# Fitting a nanobody to an FKBP-type domain

The surface this nanobody covers is a hollow lined with aromatic side chains and bordered by glycine-rich loops and several charged residues. It belongs to the FKBP-type PPIase domain of FK506-binding protein 2 from Emericella nidulans.

Target: GDTVKMHYRGTLAEDGSQFDASYDRGTPFKFKLGAGRVIKGWDEGLLDMCVGEKRTLTIPPEYGYGDRGIGPIPGGATLIFQTELLEIE

Starting nanobody: QVQLQESGGGLVQPGGSLRLSCAASGSIENYDVLGWYRQPPGKQREWVATINFLGKKYYADSVKGRFAISRDNAKNTVYLQMNDLKPEDTAVYYCNAFKDNVDSWGQGTQVTVSS

The predicted pose of the binder on its target:
Amino acid sequence: GDTVKMHYRGTLAEDGSQFDASYDRGTPFKFKLGAGRVIKGWDEGLLDMCVGEKRTLTIPPEYGYGDRGIGPIPGGATLIFQTELLEIE
Amino acid sequence: QVQLQESGGGLVQPGGSLRLSCAASGSIENYDVLGWYRQPPGKQREWVATINFLGKKYYADSVKGRFAISRDNAKNTVYLQMNDLKPEDTAVYYCNAFKDNVDSWGQGTQVTVSS
């Protein structure tokens, strides 16, 4: 239920290519954890993080973008997110 | 399950612009992916543009630089601004919302680009 600020880097498990990074935009992402505001893999995988913790998530497609894909993320992709918790509000 | 209703389609000359709207029956903040697809005459439905839960926008190569997806969470509405329209953009355009491996689709709005 806490609102958190995170940096992240997303890559495809298949080939290691990056599809997104908050660092490239220079702005952390802010959201309410556990509230269904993010993909299931984030809502479940980021629980109990401490400020300053870095955590790597391996997200199967059913917890991410499924069989459909989204732009450079193909259908059925396993996603790797490197996350860093900056702040709990 | 959200209900989606598209509007803003119509007949337009090549080089023209249209803005499509997709009104959702509930909050769009909880969806992992919001997007637009289109089905050209005699062809399969194809991806056009998406915006994910992180706010990252992706576009099909054929529309990149001409179309812009956006969302207004307060109005529960997704938009597709279509500029420099070409005859090949003629299609029924569908709004899509994706959450927890489940897709919701609108009924579609016709866009016809013809001189």

Residues are numbered sequentially along each chain, without an antibody numbering scheme. Every structure and verdict here comes from prediction, and no affinity has been measured. Each step makes one or more swaps in the incumbent, the best binder so far, and is compared with it.

## CDR2 and its neighbours

What happens when V33I in CDR1, Y58V in CDR2 and F98K in CDR3 are made together? The variant is predicted to bind far worse and has no reliable docked structure. In the incumbent, these three side chains cover the target's loop from Tyr65 to Pro72. Removing two aromatic rings and adding a positive charge near the target's Arg68 could both hurt, but the effects cannot be separated.

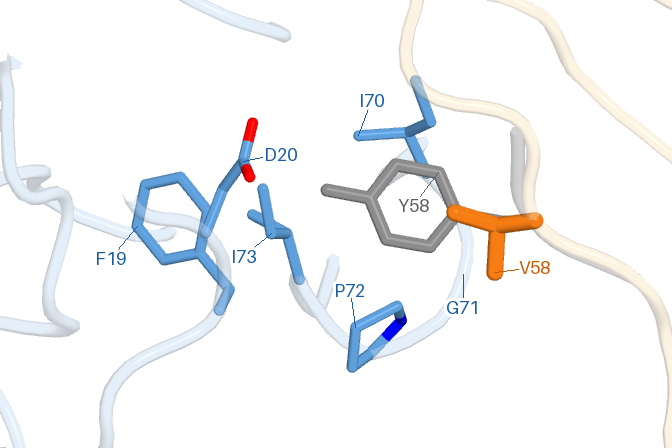
Y58V, laid onto the earlier pose near target Ile70, Gly71 and Pro72, with the old side chain gray, the new one orange and target residues blue. Here and below, any dashes link polar atoms that lie close in one sampled model; the text goes by what most predictions agree on, which may be fewer bonds.

How does K56Y in CDR2 fare? The modelled interaction gets weaker. Tyrosine rests on the target's Asp20 as lysine did, and removes a like charge near the target's Arg25. The binder's Asn52 gains a hydrogen bond to Asp20, but both it and Thr50 lose touch with target Ile70. That loss, or giving up a positive charge beside Asp20, may outweigh the relief.

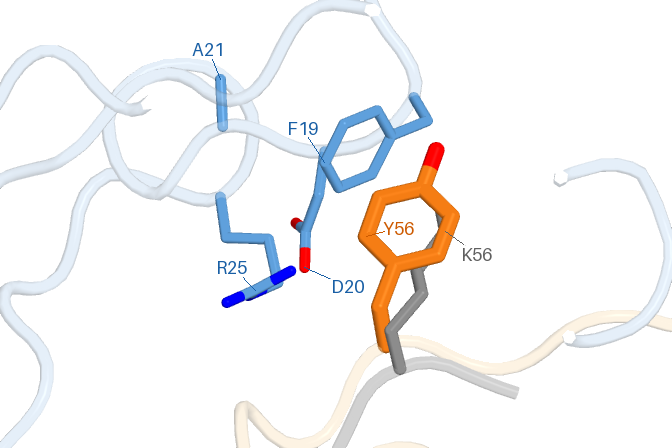
K56Y beside target Asp20 and Arg25.

What do two leucines in CDR2, N52L and Y58L, do? Predicted binding is about unchanged. Leu52 touches the target's Tyr65 but loses asparagine's hydrogen bond to it and the contact with Ile70. Leu58 keeps only Pro72 of tyrosine's target partners. Gains elsewhere, including binder Phe53 reaching target Phe81, may compensate. The starting design remains the incumbent.

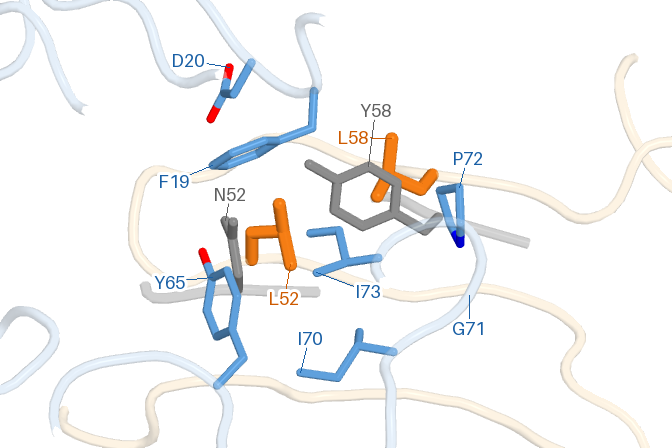
N52L and Y58L with target Tyr65, Ile70 and Pro72.

And if Y58L comes with N52Y, plus N96T in CDR3? This is expected to be a weaker binder. Tyr52 lies against the target's Asp20, Tyr65 and Ile70, and hydrogen-bonds to Asp20 instead of Tyr65. Leu58 again touches only target Pro72, while Thr96 preserves the hydrogen bond to target Arg68. The bulky ring at 52 is a plausible cause, since binder Lys56 also shifts off Asp20, but it is not tested alone.

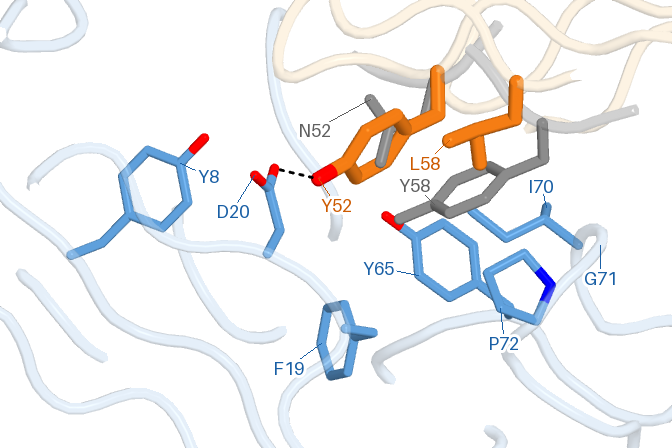
N52Y and Y58L among target Asp20, Tyr65, Ile70 and Pro72.

## The hollow and its rim

What follows from E29T in CDR1? The modelled interaction holds steady. Glutamate forms a salt bridge with the target's Arg37, which the short, neutral threonine only grazes. Salt bridges open to water often contribute little, and this one appears dispensable.

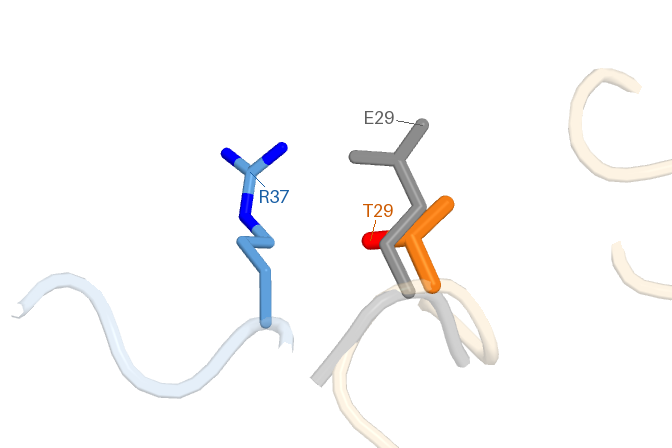
E29T next to target Arg37.

What is the effect of D32E in CDR1 with L54F in CDR2? The pair is computed to be unfavorable. Glu32 touches the target's Val38 and Ile39 but loses aspartate's hydrogen bond to the Ile39 backbone. Phe54 meets the same target rings as leucine: Tyr8, Phe29, Trp42 and Phe81. Meanwhile, binder Phe53 loses Trp42, and two more hydrogen bonds disappear. Either larger side chain may be disturbing the fit.

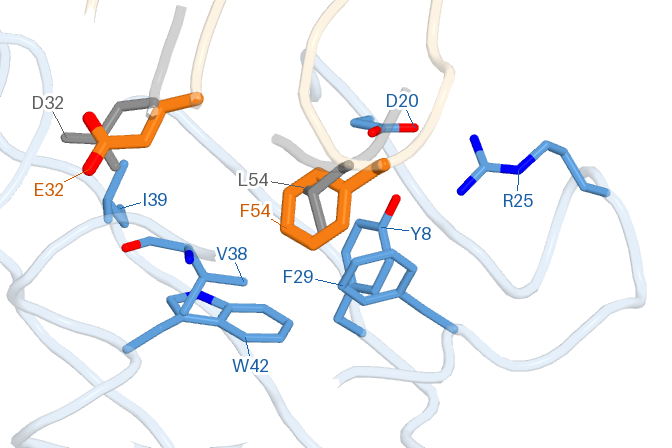
L54F and D32E with target Tyr8, Phe29, Val38, Ile39 and Trp42.

How about L54M on its own? It is predicted to bind about as well as the incumbent. Methionine reaches the same aromatic target residues as leucine, although binder Thr50 slips off target Ile70. A flexible, nonpolar chain of similar volume seems to suit this hollow equally well. Leucine stays.

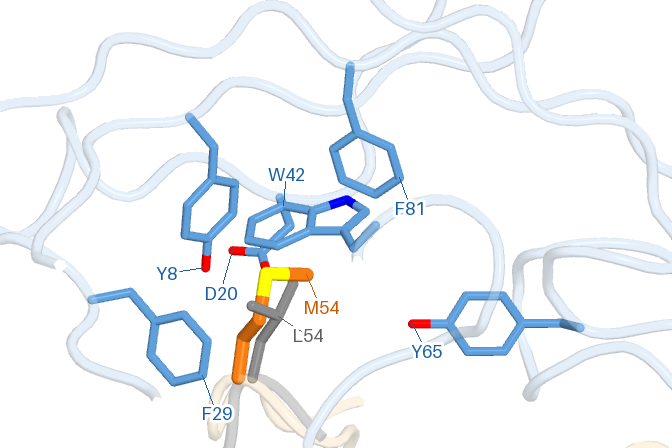
L54M among target Tyr8, Phe29, Trp42 and Phe81.

What does D100L in CDR3 change? The predicted strength stays much the same. Aspartate has no stable partner, whereas leucine leans on the target's Lys40. The binder's Asn30 also loses its hydrogen bond to target Arg37. A new nonpolar contact at the edge apparently brings no net benefit here.

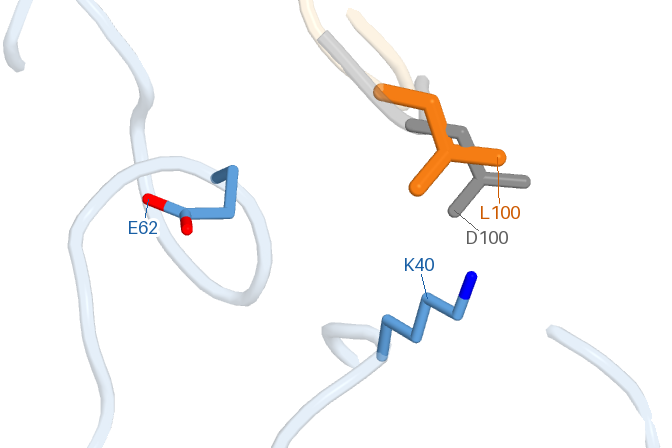
D100L near target Lys40 and Glu62.

## The aromatic contacts and the Tyr65 loop

What comes of pairing Y58F in CDR2 with F98L in CDR3? The modelled interaction gets stronger, and this variant becomes the incumbent. Without the hydroxyl, the ring at 58 leaves the target's Ile70 and Gly71 and sits against Phe19 and Pro72. Leu98 keeps target Tyr65 but releases Arg68. The binder's Asn101 now touches target Gly66 and hydrogen-bonds to both the backbone and side chain of Asp67. These gains may outweigh lost contacts with Ile70 and Val38, though neither swap can claim the credit alone.

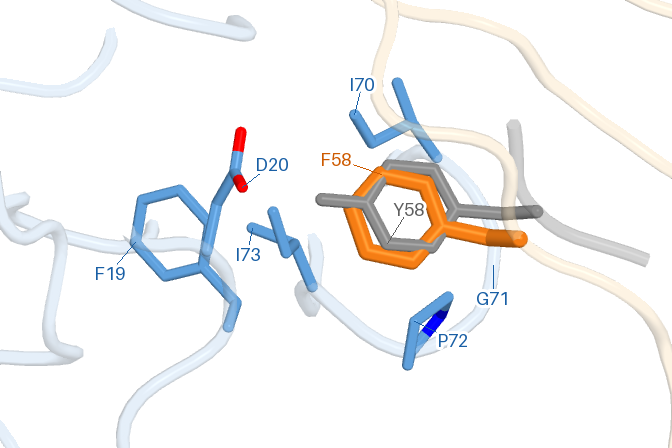
Y58F with target Phe19, Ile70, Gly71 and Pro72.

Where do F53W in CDR2 and L98E in CDR3 lead? The result is expected to be a much weaker binder, with no dependable pose. The incumbent's Phe53 nestles among the target's Val38, Ile39, Trp42 and Tyr65, and its Leu98 covers Tyr65 too. Tryptophan may be too large for that space, or glutamate too polar for its own.

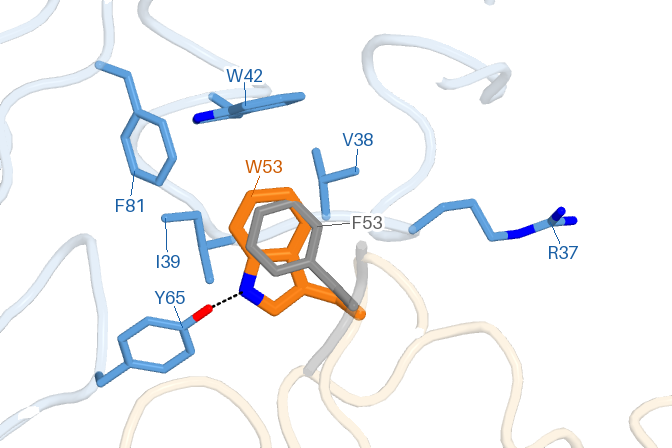
F53W with target Val38, Ile39, Trp42 and Tyr65.

What about F53Y and L54R, side by side in CDR2? They are computed to be strongly unfavorable, and the binder cannot be placed with confidence. The original phenylalanine and leucine fill the target's aromatic hollow. A hydroxyl and a positive charge would have to shed water to enter it, which probably costs too much, though their shares are unknown.

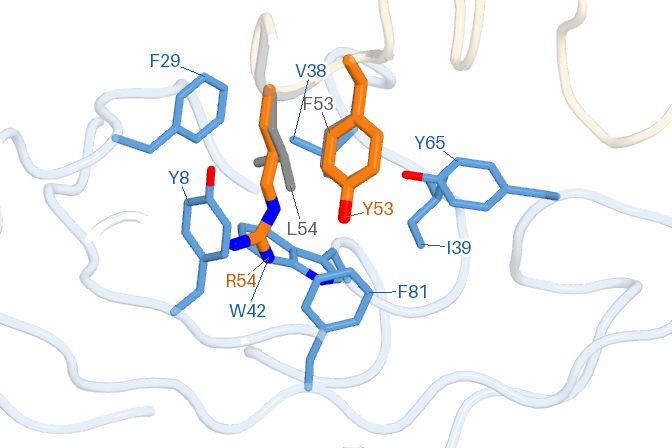
F53Y and L54R, laid onto the earlier pose among target Tyr8, Phe29, Trp42 and Tyr65.

How does the single CDR1 swap D32M turn out? It is predicted to bind worse. Aspartate touches the target's Ile39, and methionine adds Val38. However, binder Leu98 loses target Tyr65, Trp105 loses target Arg68, and Lys99 loses its hydrogen bond to the target's Gly36 backbone. The longer chain seems to unsettle neighbouring CDR3.

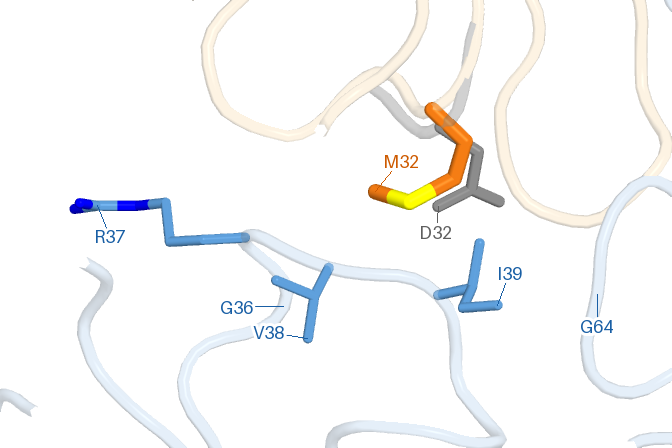
D32M beside target Gly36, Val38 and Ile39.

What do N96R and K99F do in CDR3? The modelled interaction gets far weaker, leaving no trustworthy structure. In the incumbent, Asn96 hydrogen-bonds to the target's Arg68, and Lys99 to the backbone of its Gly36. Arginine would face a like charge, and phenylalanine's side chain cannot donate a hydrogen bond. Either could explain the decline.

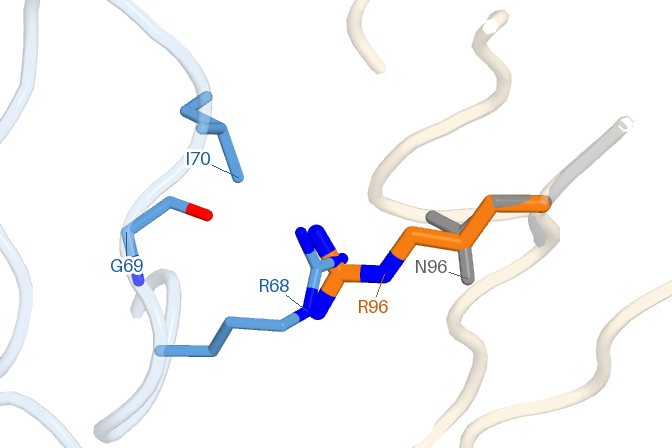
N96R, laid onto the earlier pose near target Arg68, Gly69 and Ile70.

What does N52T bring to CDR2? The variant is expected to be a much stronger binder and takes over as the incumbent. Threonine stays against the target's Tyr65 but gives up asparagine's hydrogen bond to it. Around it, binder Thr50 regains target Ile70, Phe53 reaches target Phe29, and Phe58 reaches target Ile73. A compact, branched side chain probably lets the whole loop settle closer, which would fit the lack of improvement in the variants with larger leucine or tyrosine here.

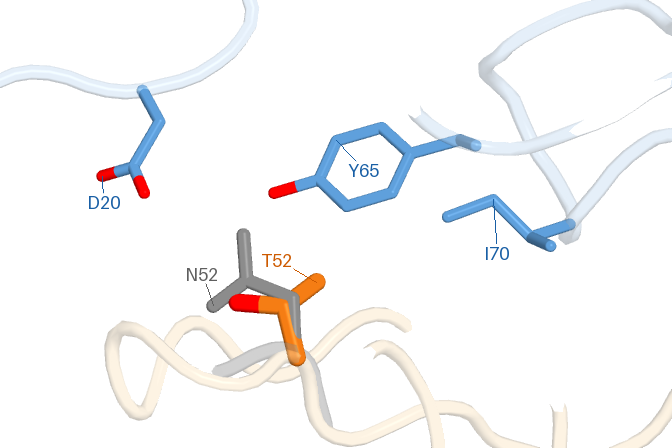
N52T with target Asp20, Tyr65 and Ile70.

## CDR1 and the edge of CDR3

What is the outcome of D100N in CDR3? The swap is computed to be roughly neutral and is not kept. Aspartate only brushes the target's Lys40 and Glu62, and asparagine brushes Lys40 alone, while binder Asn101 loses Glu62. As with leucine earlier, removing this peripheral charge seems to matter little.

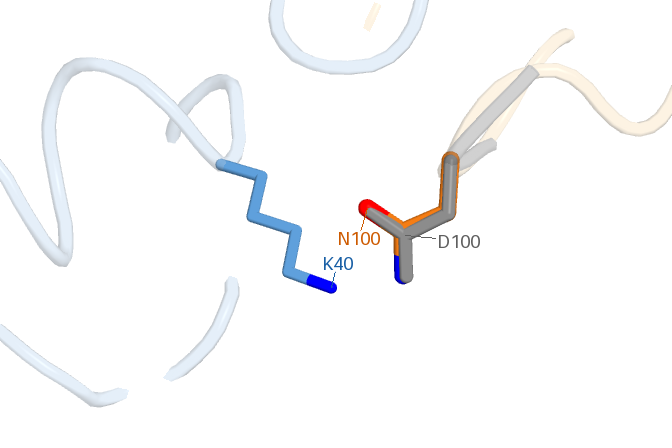
D100N near target Lys40.

How do N30Y and D32V in CDR1 combine with L54Y in CDR2? The design is predicted to bind far worse. Tyr30 rests on the target's Arg37 without asparagine's hydrogen bond, and Val32 adds target Tyr65 to its Ile39 contact. Tyr54 hydrogen-bonds to Tyr65 and touches target Asp20, but no longer reaches the target's Trp42 or Phe81. Binder Thr52, Phe58 and Lys99 also lose contacts. Poorer filling of the hollow is a likely contributor, though three swaps share the result.

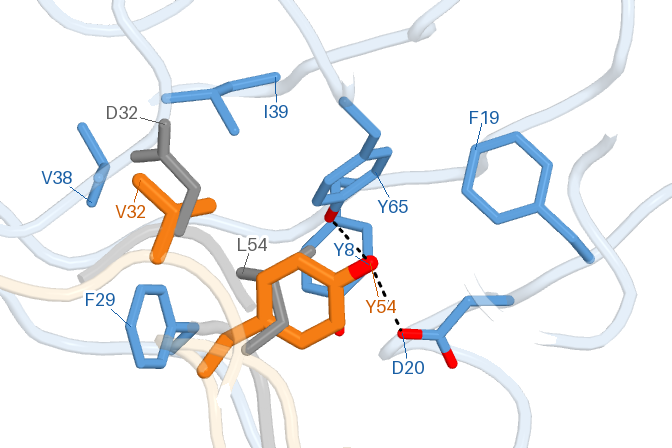
L54Y and D32V with target Tyr8, Asp20, Phe29, Ile39 and Tyr65.

What happens when Y31E and V33A in CDR1 accompany D100N? The modelled interaction gets stronger, and all three swaps enter the incumbent. Ala33 keeps the target's Ile70 but leaves Tyr65, which binder Asp32 now touches, perhaps because the smaller neighbour makes room. Neither residue at binder position 31 has a stable target partner, so contacts cannot explain any effect there. Asn100 still only grazes target Lys40. Since D100N alone changes little, the gain probably involves one or both CDR1 swaps.

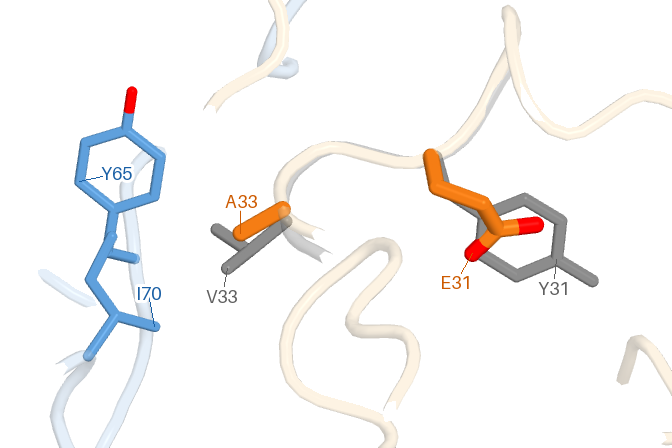
V33A and Y31E with target Tyr65 and Ile70.

## What the target asks of a binder

The best design overall carries Y31E, V33A, N52T, Y58F, F98L and D100N. It has a confidently modelled interface and is predicted to bind far better than the start.

Final nanobody: QVQLQESGGGLVQPGGSLRLSCAASGSIENEDALGWYRQPPGKQREWVATITFLGKKFYADSVKGRFAISRDNAKNTVYLQMNDLKPEDTAVYYCNALKNNVDSWGQGTQVTVSS

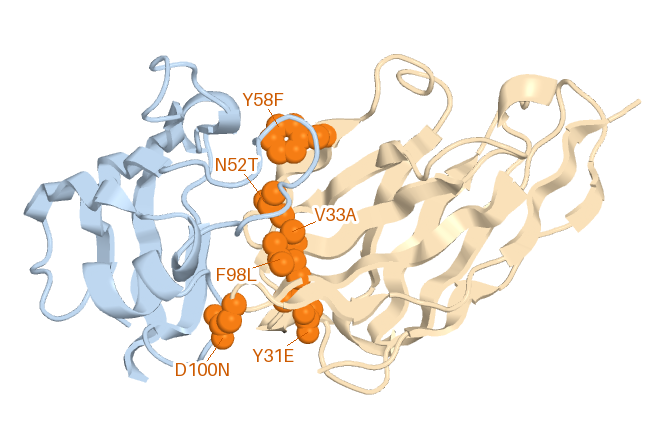
The final complex, with the target pale blue, the binder pale orange and side chains that differ from the start as orange spheres.

The predictions favor a nonpolar CDR2 tip in the target's aromatic hollow, with phenylalanine at binder position 53 and leucine or methionine at 54. Compact threonine at 52, the only gain traced to a single swap, appears to help seat that tip. Phenylalanine at 58 covers the target's Phe19, Pro72 and Ile73, while alanine at 33 and leucine at 98 meet its Ile70 and Tyr65. Support for those three comes from combined swaps.

Around the rim, the predictions favor keeping the binder's Asp32 and Lys56, along with its polar anchors. The binder's Tyr37, Asn96 and Asp103 hold target Arg68, its Lys99 holds the target's Gly36 backbone, and its Asn101 holds target Asp67. Binder positions 29 and 100 tolerate the alternatives tried.

The swaps to avoid, judging mostly from combinations, put larger or more polar side chains at 53 and 54, a ring at 52 or 56, a longer chain at 32, a charge at 98, or an arginine facing the target's Arg68.